# Fitting a minibinder to FliS

A lone tryptophan sat in a helix of our target, the flagellar secretion chaperone FliS. Around it spread a binding site rich in leucine and isoleucine, interspersed with charged side chains. Against that surface lay a helical minibinder of 74 residues.

Target sequence: MYGSSRQCAEQYRKMSISTSITDANPHKLVAMLFDGVCQRIRQAQASMAQGDQARKGKAIGQACAIVSHLNGSLDHQAGGEIANNLSALYDYVMRRLTEANLHNDESALIESLELLSEISGAWNAIPVQQRELTEAAVA

Starting binder: MTPRERRLRELVEKVARGELTWDEIRELKRGIIRAIREEPGLVMEWWARNIQRAAAELAQSGDPELERRIRQRR

In silico complex, binder last:
Amino acid sequence: MYGSSRQCAEQYRKMSISTSITDANPHKLVAMLFDGVCQRIRQAQASMAQGDQARKGKAIGQACAIVSHLNGSLDHQAGGEIANNLSALYDYVMRRLTEANLHNDESALIESLELLSEISGAWNAIPVQQRELTEAAVA
Amino acid sequence: MTPRERRLRELVEKVARGELTWDEIRELKRGIIRAIREEPGLVMEWWARNIQRAAAELAQSGDPELERRIRQRR
Repeated sequence: MYGSSRQCAEQYRKMSISTSITDANPHKLVAMLFDGVCQRIRQAQASMAQGDQARKGKAIGQACAIVSHLNGSLDHQAGGEIANNLSALYDYVMRRLTEANLHNDESALIESLELLSEISGAWNAIPVQQRELTEAAVA
Repeated sequence: MTPRERRLRELVEKVARGELTWDEIRELKRGIIRAIREEPGLVMEWWARNIQRAAAELAQSGDPELERRIRQRR
């Protein structure tokens, strides 16, 4: 393995979660959360098709937790209309995911996945030049 | 307020009442996508910064149990 104990300690300090997140690609953080939700919904679809209720419920629960985190992080005063629109869409998705779990309703998973994946696609289409925060541009 | 903005506000209110059809929620989604496409710098500053802040709060804890509690509260 490359990296002595001193190099590992230096990597850890440089990657301290607060500093690494501040210096990290913030566009990627959002993209990763959306990918995580979509992946869990796809896992729920597969588990539902296999009749695996335990795995289905776990995947849906994880998807709901990520969506709830996204919803709770919204700054409605700074975000204006897009914050309200996102919150409403997240509320719809959480309701449909709950219905999918309670009733084995695959159409609710399909709807939730379509909504989130299309927003993720638009997010990923943001030109690279516009993916940096103002503080990074000033640096 | 533009007619588009008024329509989107109406759709948000219908979500709260549980009255949206599938076509209507897709219309709400298109409004979100339009905002991302038309004002990506503003969306990046607001949305990505909020996620970055929330993730930093979890990282500063370093405690998996605290991270779980923070996520559950939000």

Nothing was measured at the bench: every structure and every verdict came from computation. Each round mutated the incumbent, the best binder so far, and was judged against it.

## The binder's central helices and their neighbors

Round 1, K29->M + W46->V + N50->G + Q52->K, was predicted to impair binding severely. Binder K29 had formed a salt bridge with target E118, while W46 and Q52 had hydrogen-bonded to the target's backbone and N50 had only grazed the surface. The variant could not be placed reliably, and no single mutation could take the blame.

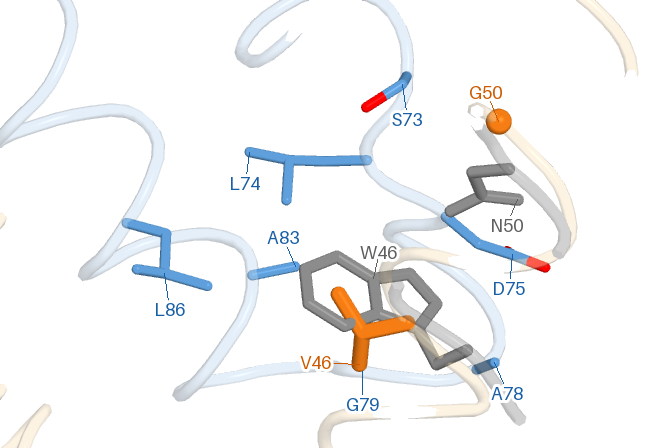
W46->V + N50->G near target S73, L74 and D75, with old side chains gray, new ones orange and target residues blue. Each close-up shows one of several predicted models, with close polar atoms joined by dashes; the text follows the consensus of the predictions, so the two can differ.

In round 2, M44->S was predicted to be harmful. This helix 3 methionine had rested against target H27, R131 and that tryptophan, W123. The new pose was uncertain, but a short, polar serine probably could not cover the same surface.

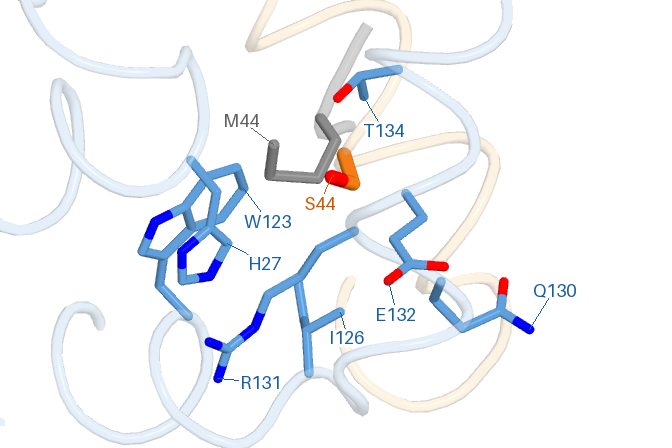
M44->S beside target H27, W123 and R131.

Round 3 brought V15->I + I25->Y + I36->T + R71->I, predicted to be very harmful. Binder V15 had touched target A88, binder I25 target Y92, and binder I36 target I126; R71 had no lasting partner. Crowding or lost hydrophobic contact was plausible, but without a trustworthy pose the cause stayed open.

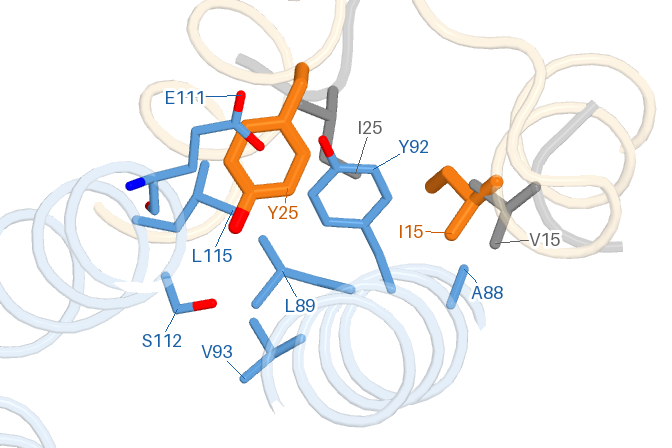
V15->I + I25->Y laid onto the incumbent's pose, near target A88, Y92 and L115.

I33->V, in round 4, was predicted to be harmless, leaving the incumbent in place. The shorter helix 2 side chain let go of target E118 but still met I119 and A122, which suggested that the hydrophobic contacts sufficed.

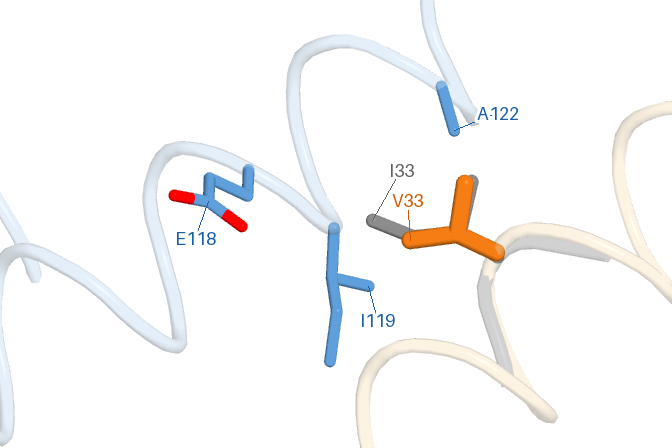
I33->V beside target E118, I119 and A122.

Round 5 tried W46->V alone, and it was predicted to improve binding greatly. In helix 3, valine gave up target L74 and L86 but kept A78, G79, I82 and A83, with a backbone hydrogen bond to D75. Binder L42 also reached target I82. Perhaps removing the bulky ring let the helix settle more comfortably. This variant became the incumbent.

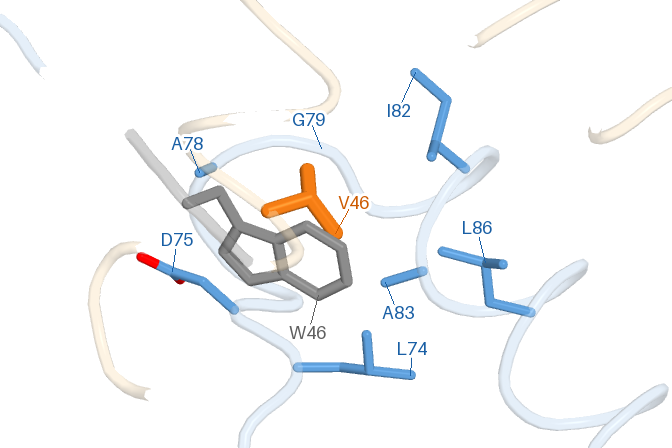
W46->V among target D75, A78, G79, I82 and A83.

## Along binder helices 1 and 2

Round 6, W22->P, was predicted to impair binding. The helix 2 tryptophan had covered target E111, E114 and L115, whereas proline merely brushed E111. That lost coverage was the likely cost.

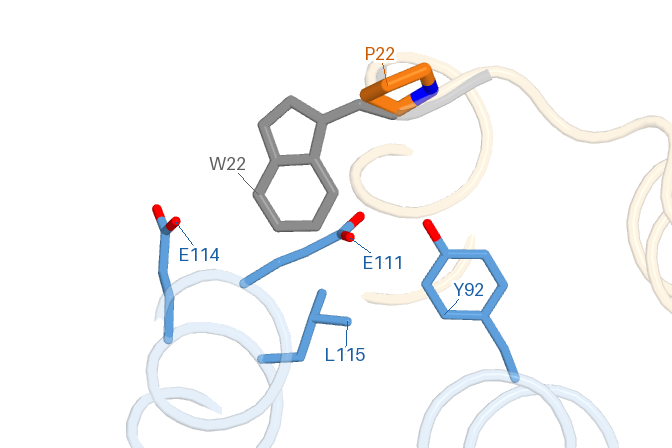
W22->P near target E111, E114 and L115.

For round 7, K29->M, the prediction was strongly harmful. Methionine preserved the lysine's packing and added target L89, but could not form the salt bridge with E118. Binder R9 and V12 also lost their contacts. The charge pair apparently helped position the binder, and its loss may have contributed in round 1.

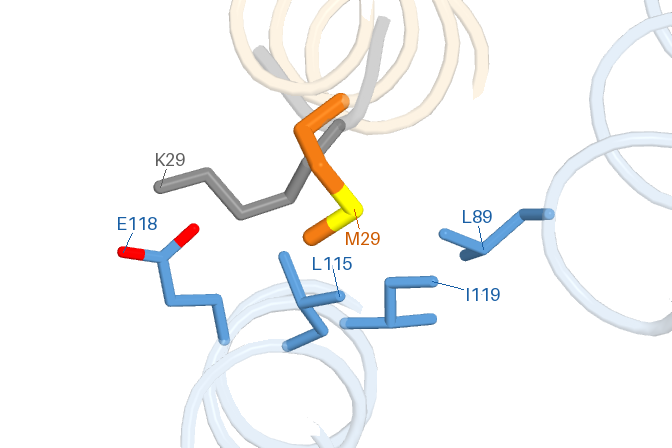
K29->M among target L89, L115, E118 and I119.

Next, round 8's V12->L was predicted to impair binding sharply. In helix 1, valine had nestled against target N85 and A88. Leucine only skimmed N84 and A88, and binder R9 lost its salt bridge to target E81, as though the longer side chain propped the helix away.

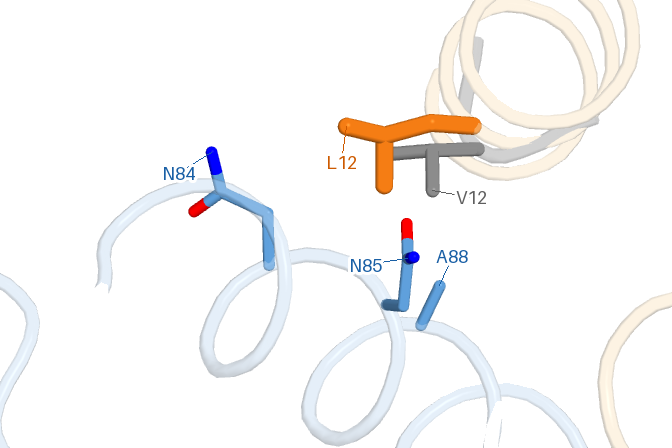
V12->L beside target N84, N85 and A88.

In round 9, I25->A was predicted to be helpful. Isoleucine had reached from helix 2 to target L89, Y92 and L115. Alanine kept only Y92, but binder L20, in the adjoining loop, now met that ring too. A smaller side chain may have allowed a closer approach. The mutation joined V46 in the incumbent.

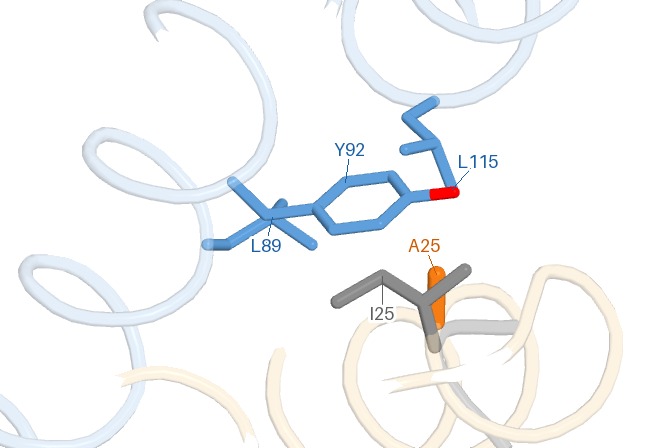
I25->A facing target L89, Y92 and L115.

Round 10 repeated W22->P, and this time it was predicted to be harmless, though it was not kept. Proline again lacked target E114 and L115 but sat more fully against E111. Possibly binder A25 had made this corner less dependent on a large ring. Notice that the same mutation had different effects in different backgrounds.

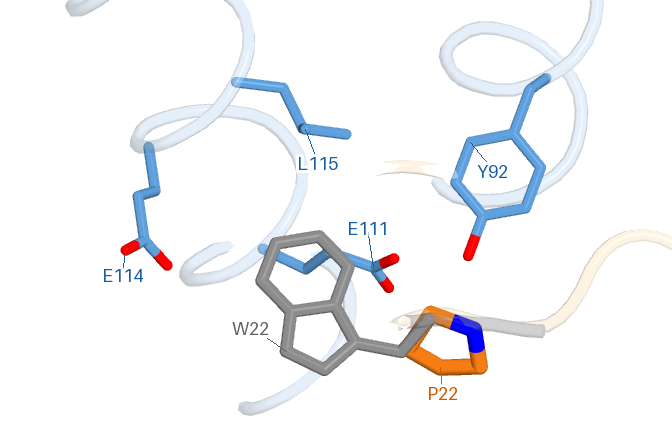
W22->P with target Y92, E111, E114 and L115.

## Along binder helices 3 and 4

Q52->K, in round 11, was predicted to leave binding about the same, so the incumbent stayed. Lysine retained target L29 and the hydrogen bond to T22's backbone, trading the bond to A24 for contact with I21. Either long, polar side chain seemed to suit this part of helix 3.

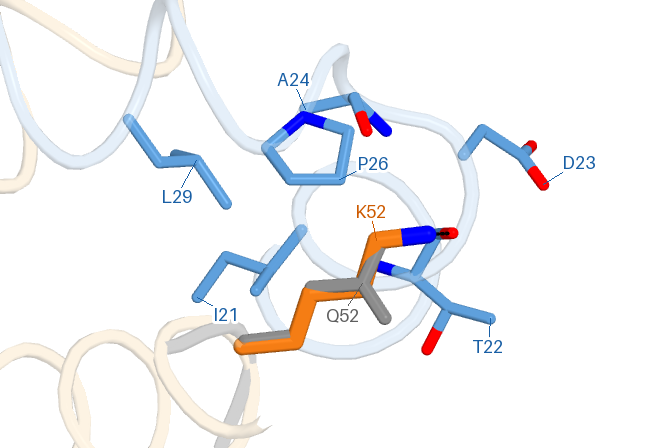
Q52->K near target I21, T22, A24 and L29.

Round 12 introduced W47->P, predicted to be highly harmful. Tryptophan had lain among target F34, L86, I119 and W123; proline reached just V30 and W123. Binder R9 and V12 lost their partners too. Proline lacks the backbone hydrogen a helix needs, so it probably distorted helix 3 while leaving the hydrophobic patch underfilled.

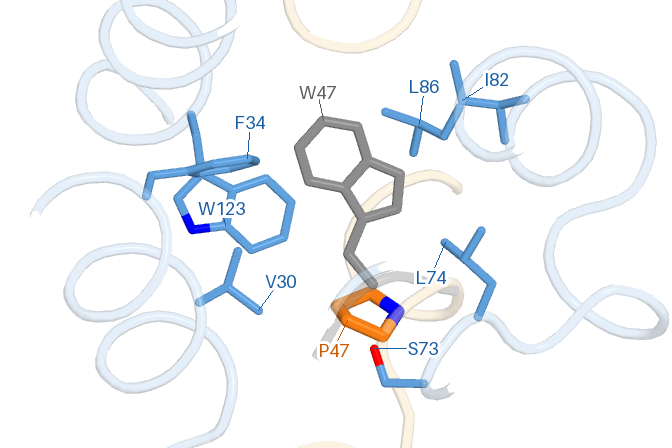
W47->P among target V30, F34, L86 and W123.

Round 13's E65->L was predicted to be harmless and was not carried forward. On helix 4, glutamate had formed a salt bridge with target R40 and a hydrogen bond with Q43. Leucine instead leaned on target G36, Q39 and R40, apparently an even exchange.

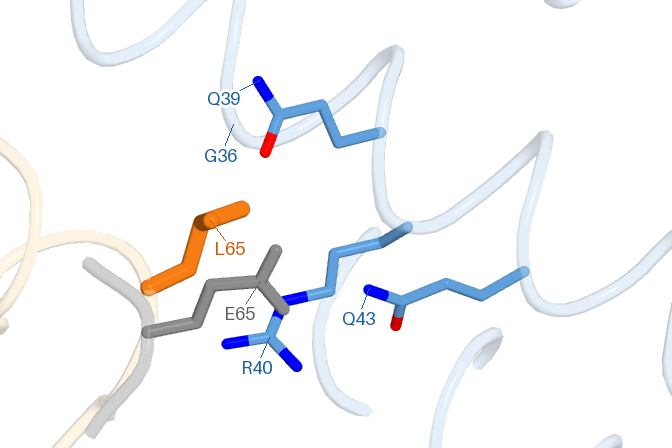
E65->L beside target G36, Q39, R40 and Q43.

Round 14 combined W47->M + A48->Q + R69->F + R73->E, and the set was predicted to improve binding. Flexible, hydrophobic M47 held on to target F34, L86 and W123, while binder Q48 added a hydrogen bond to the backbone of target H27. Both arginines surrendered salt bridges with target D35: binder F69 settled against target M32, G36 and R40, and binder E73 had no stable partner. The new packing and hydrogen bond may have outweighed those losses, but no mutation could be credited alone. All four entered the incumbent.

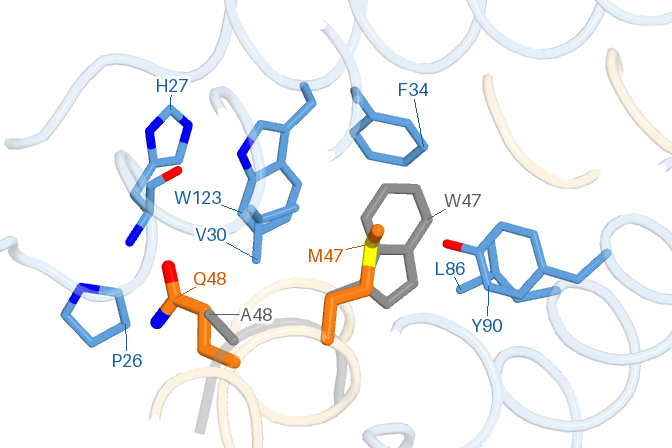
W47->M + A48->Q among target P26, H27, F34, L86 and W123.

In round 15, E45->Y was predicted to be neutral, and the incumbent stood. Tyrosine removed a helix 3 negative charge near target D75, kept A78 and reached V138. That looked chemically attractive, and the contacts did not clearly explain the lack of benefit.

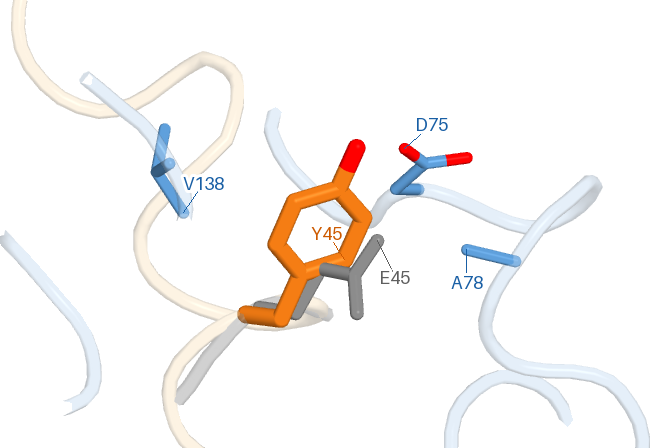
E45->Y near target D75, A78 and V138.

Round 16, I51->A + Q60->E + F69->L + I70->L, was predicted to impair binding badly. Binder I51 had spanned target P26, L29, V30 and L33, but alanine retained only L29. Binder L69 kept target G36 while losing M32 and R40. Binder positions 60 and 70 made little or no contact either way. Thinner hydrophobic packing was the likely cause, although the mutations were never separated.

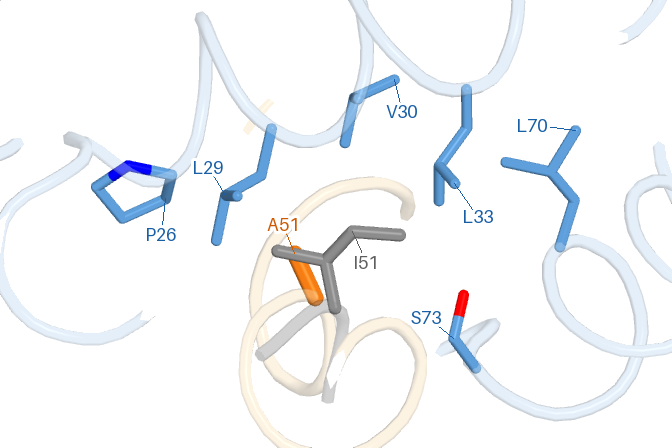
I51->A facing target P26, L29, V30 and L33.

## The whole interface

The best design came from round 14 and was predicted to bind far better than the start. It carried I25->A + W46->V + W47->M + A48->Q + R69->F + R73->E.

Final binder: MTPRERRLRELVEKVARGELTWDEARELKRGIIRAIREEPGLVMEVMQRNIQRAAAELAQSGDPELERFIRQER

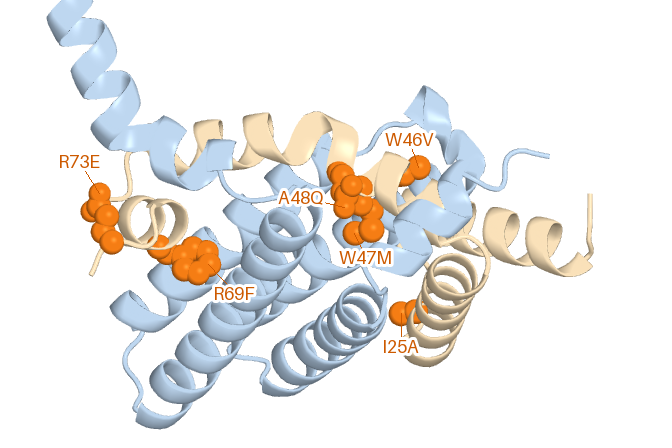
The final complex, with the target pale blue, the binder pale orange and side chains that differ from the start as orange spheres.

So what did FliS want from a binder? The predictions favored compact side chains at three binder positions: valine at 12 against target N85 and A88, alanine at 25 against Y92, and valine at 46 beside G79 and I82. They favored reach around target W123, with methionine at binder position 44 and a sizeable hydrophobic residue, methionine or tryptophan, at 47. They also favored lysine at 29, paired with target E118. Binder Q48, I51 and F69 belonged to the preferred pattern, though their support came only from combined mutations.

Binder positions 33, 45, 52 and 65 tolerated the alternatives tried, and position 22 accepted proline only once A25 was present. The changes to avoid, by these predictions, were extra bulk at 12, loss of the charge at 29, a small polar residue at 44, and proline within the helix at 47.